# Side-chain replacements in a minibinder against a bacterial metal-binding protein

The target was a metal-binding protein from Pseudomonadota, and the sequence used may represent one domain of it. Its site consisted mostly of loops, flanked by short stretches of helix, and mixed small polar residues, cysteines, hydrophobic side chains and charges.

Target sequence: MTLHSNRIETTRESASPLSRRSLLMAAAVMALPAWAATSAQPGTGVVEVWKSPSCGCCKDWVAHLESNGFKVKVHDEGNTDARVRLGMPIRYGSCHTARVDGYVLEGHVPVREIRRLLKERPKAVGLAVPAMPVGSPGMDGPEYGGRKDPYDVLLIARDGGSSVYQAYR

Starting design, an 86-residue minibinder: MSIESLEEVIRLLNEAEELVKSGASKREIKRVLYKIKRVVGDDKAMREDVYDLLLLADQGTNKALLRYIARFRKYVKKKLEEELSQ

This is the structural model for those sequences.
Amino acid sequence: MTLHSNRIETTRESASPLSRRSLLMAAAVMALPAWAATSAQPGTGVVEVWKSPSCGCCKDWVAHLESNGFKVKVHDEGNTDARVRLGMPIRYGSCHTARVDGYVLEGHVPVREIRRLLKERPKAVGLAVPAMPVGSPGMDGPEYGGRKDPYDVLLIARDGGSSVYQAYR
Amino acid sequence: MSIESLEEVIRLLNEAEELVKSGASKREIKRVLYKIKRVVGDDKAMREDVYDLLLLADQGTNKALLRYIARFRKYVKKKLEEELSQ
Repeated sequence: MTLHSNRIETTRESASPLSRRSLLMAAAVMALPAWAATSAQPGTGVVEVWKSPSCGCCKDWVAHLESNGFKVKVHDEGNTDARVRLGMPIRYGSCHTARVDGYVLEGHVPVREIRRLLKERPKAVGLAVPAMPVGSPGMDGPEYGGRKDPYDVLLIARDGGSSVYQAYR
Repeated sequence: MSIESLEEVIRLLNEAEELVKSGASKREIKRVLYKIKRVVGDDKAMREDVYDLLLLADQGTNKALLRYIARFRKYVKKKLEEELSQ
């Protein structure tokens, strides 16, 4: 007798018990949480900003972010407490402090450097533009007559040191 | 903040503006800003504005400092009008 090649052919019914188990395993795989996949999308993080209510240059920096596709949540309670809480050294201080995707942004940081930061994701506290340099984003309204003072965007290390991330001349 | 305190902040902001326009030293300008800090006391929003002014006096331009003084004075005048209408 042959064959039992028939037996081999009939073992092709592997579909029936395995197909139930495969269906269950496939259903379990398809039940992967969608929130985990969507939380990994780049460039969709909300920028939280702390500023004083009457800070005009801070408001203009927020507008710079929004016009470049960032969603912003504003806390009109000043930034001195937030700067300390978020670990930005006071010597780099400006009129506003922000947080995005675990990074701290101090002052009038341009969107170009924010996007570079979020792409490169270095081990750092974040970026700072100390004080309020004329010509930086939010310090560039028509009242400044097109004046652009040189400034640096600093990368702030976790030990509190800094290096030049981008120079503007 | 009381009406008297709001009026005093406006007067001191006018004094600071005058000092900046006349080319006074950082020390003279900051002395007036510290008087404003004392008058605003525990008003958190206005205290944050004074910290920004102190930063600009140290590290900013006179043009940026004057523009901030004008915006802060406008805010204080609005608060004063609200108090006077109660």

All structures and binding effects described here were predicted by computation, and none was measured. The binder faced the site with its third and fourth helices. Each candidate was made from the best design so far, called the reference, and was compared with it.

## Helix 3 and the polar loops

Modelling of p.Glu48Tyr with p.Asp49Gln, both in helix 3, suggested poorer binding to the target. In the reference, binder Glu48 hydrogen-bonded to the backbone of target Asn79 and Thr80 and to the Thr80 side chain, while binder Asp49 hydrogen-bonded to target Ser52 and Ser54. The candidate could not be placed reliably on the target. Carboxylates accept hydrogen bonds well from backbone amides and hydroxyls, so their removal was a plausible cause, and neither replacement was kept.

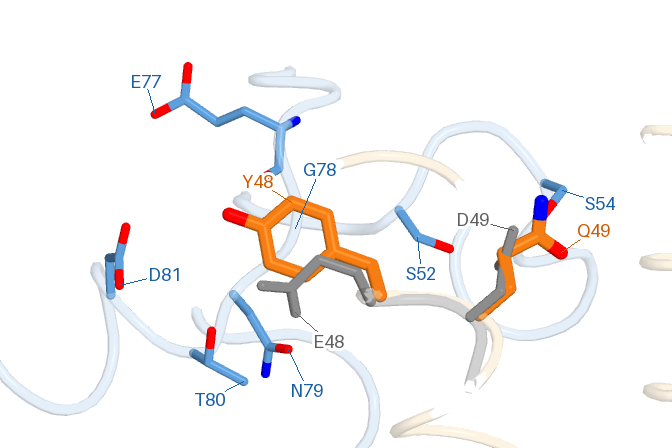
The p.Glu48Tyr and p.Asp49Gln replacements are overlaid on the reference pose near target Ser52, Ser54, Asn79 and Thr80, with old side chains gray, new ones orange and target residues blue. Only one of the repeated predictions is pictured each time, with dashes for its possible hydrogen bonds; some don't hold up in repeat predictions, and the text doesn't count them.

The p.Ala45Lys candidate was set against the reference, and its predicted binding was inferior. Binder Ala45, in helix 3, had rested against target Pro53, and the lysine version had no dependable pose. A long, charged side chain probably fitted badly where a methyl group met the proline ring. Alanine was retained.

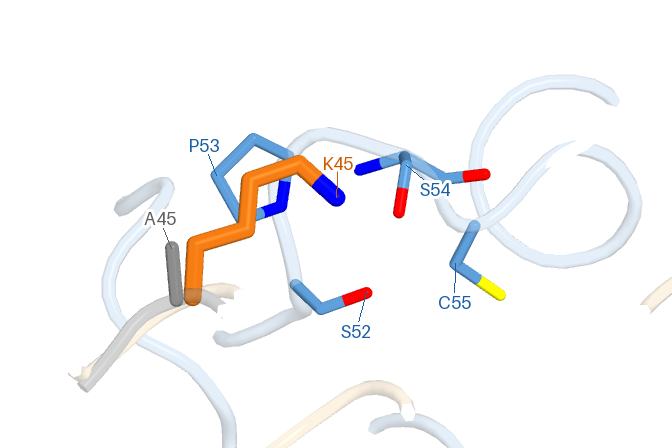
The p.Ala45Lys replacement is overlaid on the reference pose beside target Ser52, Pro53 and Ser54.

Given p.Ala45Phe, p.Glu48Tyr and p.Arg71Thr, predicted binding dropped. These altered the binder's contact with target Pro53, its hydrogen bonds to target Asn79 and Thr80, and the helix 4 residue lying against target Gly56. The new arrangement was uncertain, so no single replacement could be blamed, and the starting design remained the reference.

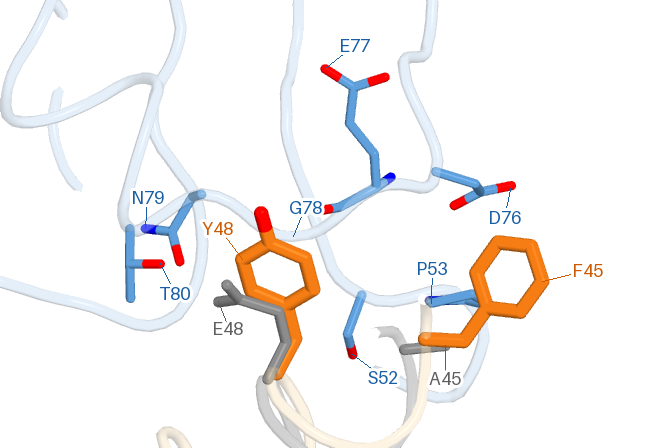
The p.Glu48Tyr and p.Ala45Phe replacements are overlaid on the reference pose near target Pro53, Gly78, Asn79 and Thr80.

## Helix 4 and the end of helix 3

Computationally, the binder carrying p.Arg71His bound far more favorably than the reference. Histidine lay against target Gly56 as arginine had, and binder Lys44 gained a hydrogen bond to the backbone of target Glu77. A compact ring may cover the exposed backbone at a glycine better than a flexible, charged chain does, although the contacts hardly explained so large a gain. This candidate became the reference.

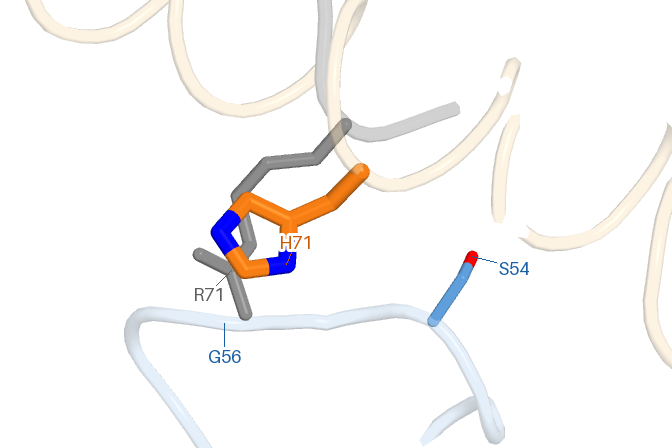
The p.Arg71His replacement is shown with target Ser54 and Gly56.

Evaluation of p.Gln59Leu with p.Arg67Lys predicted better binding. Binder Gln59, at the end of helix 3, had contacted target Ala131, whereas leucine only grazed it and target Ile90, Arg91 and Gly93. In helix 4, Lys67 kept the salt bridge to target Glu143, gave up the arginine's contacts with target Gly56 and Asp60, and met target Tyr144. Packing also shifted around binder Leu55, Leu56 and Lys63. The source of the gain could not be isolated, and both replacements were carried forward.

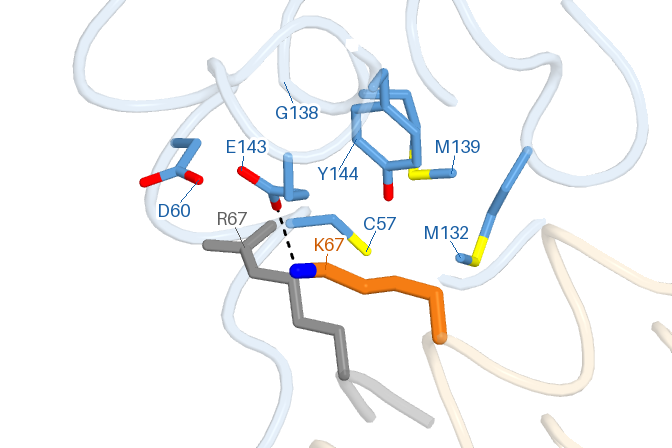
The p.Arg67Lys replacement is shown with target Asp60, Glu143 and Tyr144.

Against this new reference, the p.Ala64Ile candidate was far inferior in predicted binding. Binder Ala64, in helix 4, had sat against target Met132, but isoleucine reached target Val134 and Met139 instead. Binder Leu56, Lys63 and His71 lost their respective contacts with target Ala131, Val134 and Gly56. The branched side chain may have wedged the helix out of position despite its hydrophobic surroundings, and it was not kept.

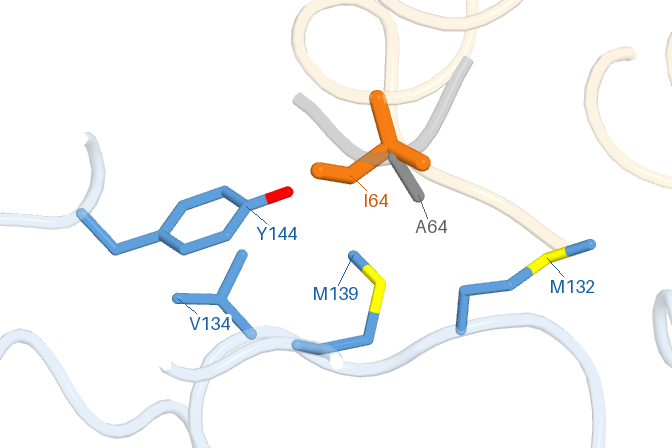
The p.Ala64Ile replacement is shown with target Met132, Val134 and Met139.

## The flanks of the interface

With p.Lys44His, p.Glu48His and p.Tyr51Asn, expected binding fell sharply. In the reference, these helix 3 positions supplied a salt bridge to target Asp81, hydrogen bonds to target Asn79 and Thr80, and aromatic packing against Thr80. No trustworthy pose emerged, possibly because the hold on this whole target segment was disturbed at once. The reference stood.

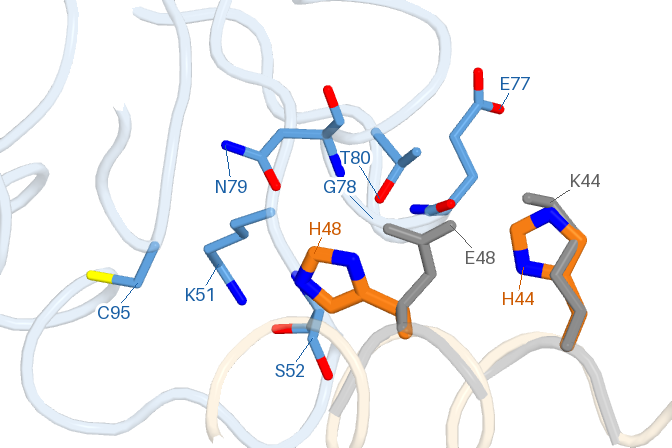
The p.Glu48His and p.Lys44His replacements are overlaid on the reference pose near target Glu77, Gly78, Asn79 and Thr80.

In the calculations, the binder carrying p.Leu59Phe bound much less favorably than the reference. Of the target residues that leucine had brushed, phenylalanine retained only a faint contact with Ala131. Binder His71 also lost its packing against target Gly56 and a hydrogen bond that it made in the reference to the target Cys57 backbone. The larger ring thus appeared to shift the binder without adding useful packing, and leucine stayed.

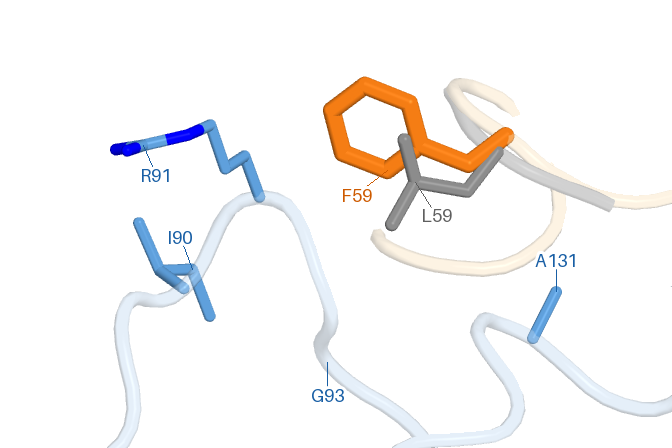
The p.Leu59Phe replacement is shown with target Ile90, Arg91, Gly93 and Ala131.

Modelling of p.Lys44Glu with p.Lys63Leu pointed to poorer binding. Binder Glu44 made no stable contact where lysine had paired with target Asp81. In helix 4, Leu63 still lay against target Val134 and Arg147, and no longer placed a positive charge near that arginine. Any benefit may have been outweighed by the missing salt bridge, or by the lost contacts of binder Ala64 with target Met132 and binder His71 with target Cys57. Both lysines were retained.

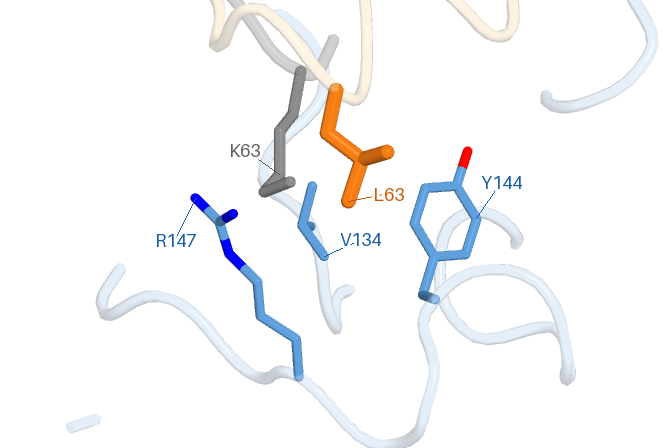
The p.Lys63Leu replacement is shown with target Val134, Tyr144 and Arg147.

## The methionine patch and the cysteine segment

The candidate with p.Leu56Glu and p.Ala64Val was compared with the reference, and its computed binding was inferior. Binder Leu56, in helix 3, had covered target Ala131 and Met132; glutamate kept only Met132, adding a hydrogen bond to its backbone. Binder Val64 met target Met139 in place of Met132, and binder His71 left target Gly56. The resemblance to p.Ala64Ile suggested crowding at position 64, though the glutamate may also have contributed. Neither replacement was adopted.

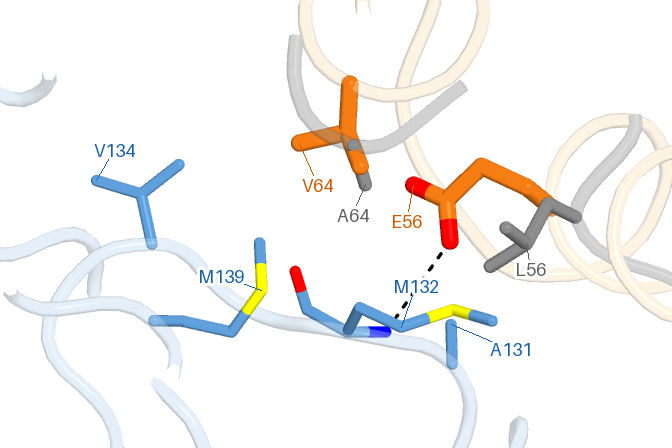
The p.Leu56Glu and p.Ala64Val replacements are shown with target Ala131, Met132, Val134 and Met139.

Predicted binding, given p.Gly60Val and p.His71Met, dropped steeply. Binder Gly60, in the loop between helices 3 and 4, had only skimmed target Ala131, while binder His71 had engaged target Gly56 and Cys57. The candidate's placement was unresolved. Valine might have strained the turn, and methionine lacked the histidine's ring and hydrogen-bond donor, but these effects could not be separated. The reference was unchanged.

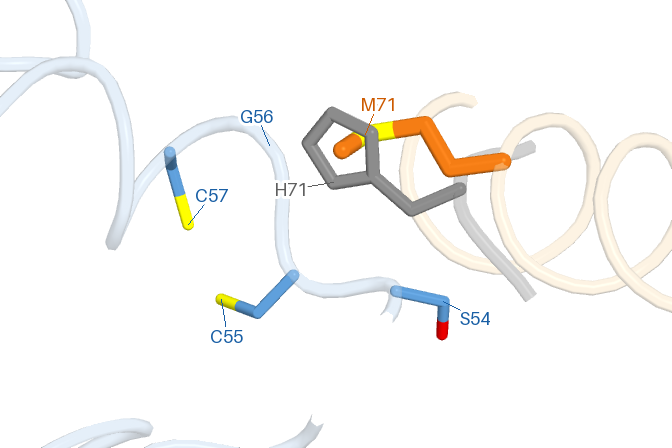
The p.His71Met replacement is shown with target Cys55, Gly56 and Cys57.

## The central face of the paired helices

Computationally, the binder carrying p.Glu48Arg bound far less favorably than the reference. It yielded no reliable pose and was discarded. Arginine reversed the charge and could not accept the hydrogen bonds that target Asn79 and Thr80 had offered to glutamate. This lone replacement supported the inference that losing binder Glu48 had also hurt the candidates with tyrosine or histidine there.

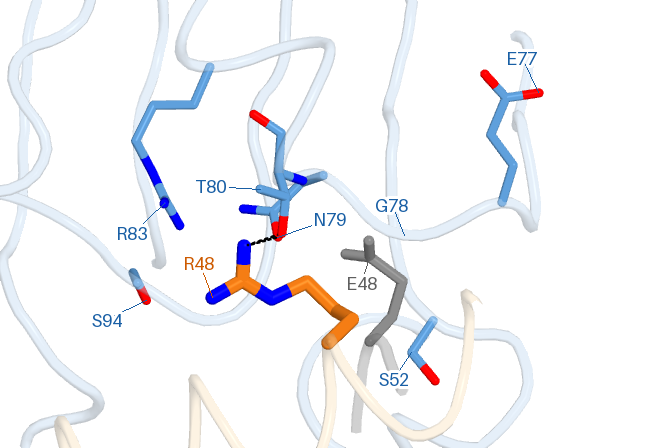
The p.Glu48Arg replacement is shown with target Gly78, Asn79, Thr80 and Arg83.

Assessment of p.Glu48Tyr, p.Asp52Ile and p.Tyr75Thr together predicted much poorer binding. Besides the glutamate, the binder lost Asp52, which had contacted target Cys95, and the helix 4 ring that had covered target Pro53 and Ser54. New contacts could not be assigned with confidence. Loss of Glu48 probably contributed, but the shares of the other replacements were unknown, and none was kept.

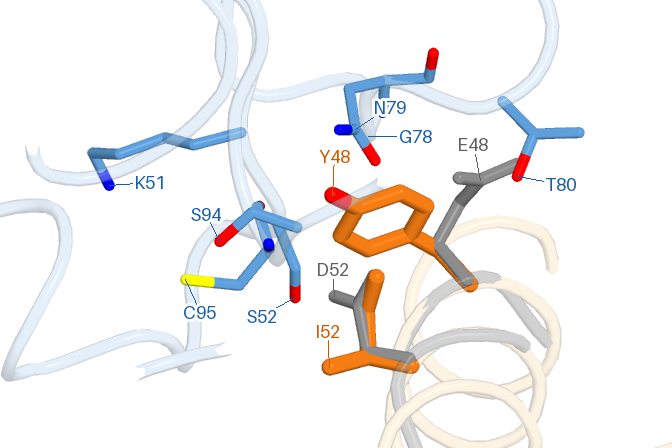
The p.Glu48Tyr and p.Asp52Ile replacements are overlaid on the reference pose near target Asn79, Thr80, Ser94 and Cys95.

The candidate with p.Leu55Ser and p.Tyr68Leu was set against the reference, and its modelled binding was markedly inferior. Binder Leu55 had lain over target Gly93 and Ser94, and binder Tyr68 had spanned target Cys55, Cys95 and Met132. Smaller side chains on both helices plausibly left the centre underfilled, although the pose was too uncertain to confirm this. The reference was retained.

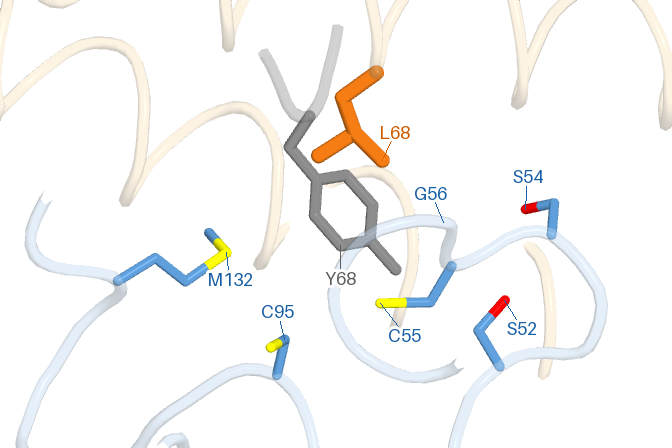
The p.Tyr68Leu replacement is shown with target Cys55, Cys95 and Met132.

Given p.Leu56Phe, p.Leu59Gln and p.His71Tyr, predicted binding rose. Binder Phe56 kept contact with target Ala131 and Met132 and extended to Ser94 and Cys95. The restored Gln59 hydrogen-bonded to the target Gly93 backbone. Binder Tyr71 preserved the histidine's interactions with target Gly56 and the Cys57 backbone while adding packing against Cys57. Elsewhere, binder Thr61 reached target Ala131, binder Lys67 reached target Met132, and binder Lys63 exchanged contact with target Val134 for a salt bridge to target Asp149. Broader aromatic coverage may have helped, but no replacement was tested alone. All three were kept.

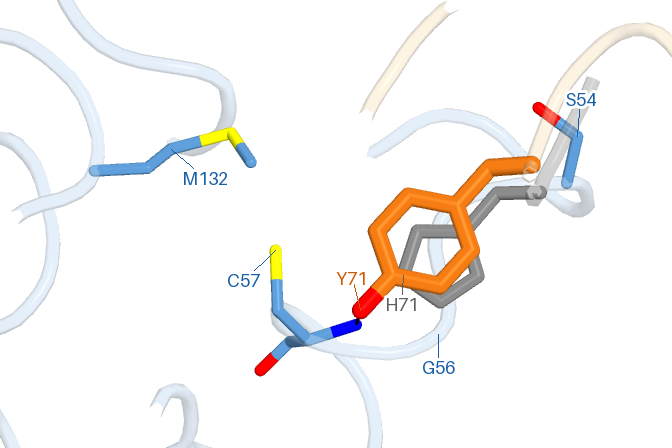
The p.His71Tyr replacement is shown with target Gly56, Cys57 and Met132.

## The interface as a whole

That candidate was the best overall. It differed from the start by p.Leu56Phe, p.Arg67Lys and p.Arg71Tyr, had a confidently modelled interface, and was predicted to bind far better than the starting design.

Final sequence: MSIESLEEVIRLLNEAEELVKSGASKREIKRVLYKIKRVVGDDKAMREDVYDLLLFADQGTNKALLKYIAYFRKYVKKKLEEELSQ

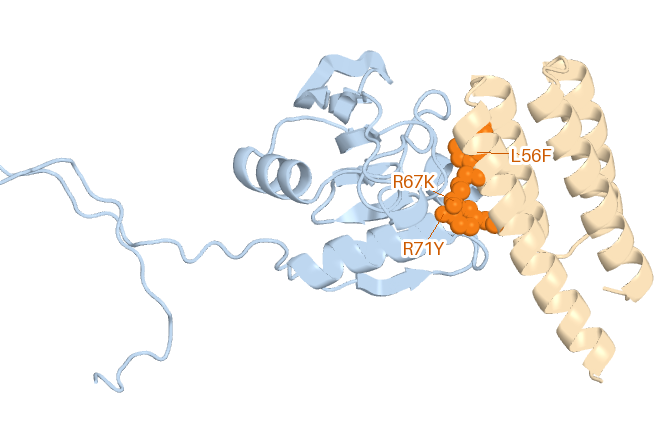
The whole final complex is shown with the target pale blue, the binder pale orange and the side chains that differ from the start as orange spheres.

On binder helix 3, the predictions favored hydrogen-bond acceptors facing the target's polar loops, most clearly Glu48 against Asn79 and Thr80, and probably Asp49 against Ser52 and Ser54. They favored small side chains at binder positions 45 and 64, opposite target Pro53 and Met132, and a ring capable of hydrogen bonding at position 71, over target Gly56 and Cys57. Combined replacements gave less direct support for hydrophobic or aromatic packing by binder Leu55, Phe56, Tyr68 and Tyr75, and for lysines near acidic target residues at the rim.

The changes to avoid, by these predictions, were loss of the binder's glutamate at position 48, added bulk at 45 or 64, and phenylalanine at 59, where glutamine and leucine each appeared in an improved candidate.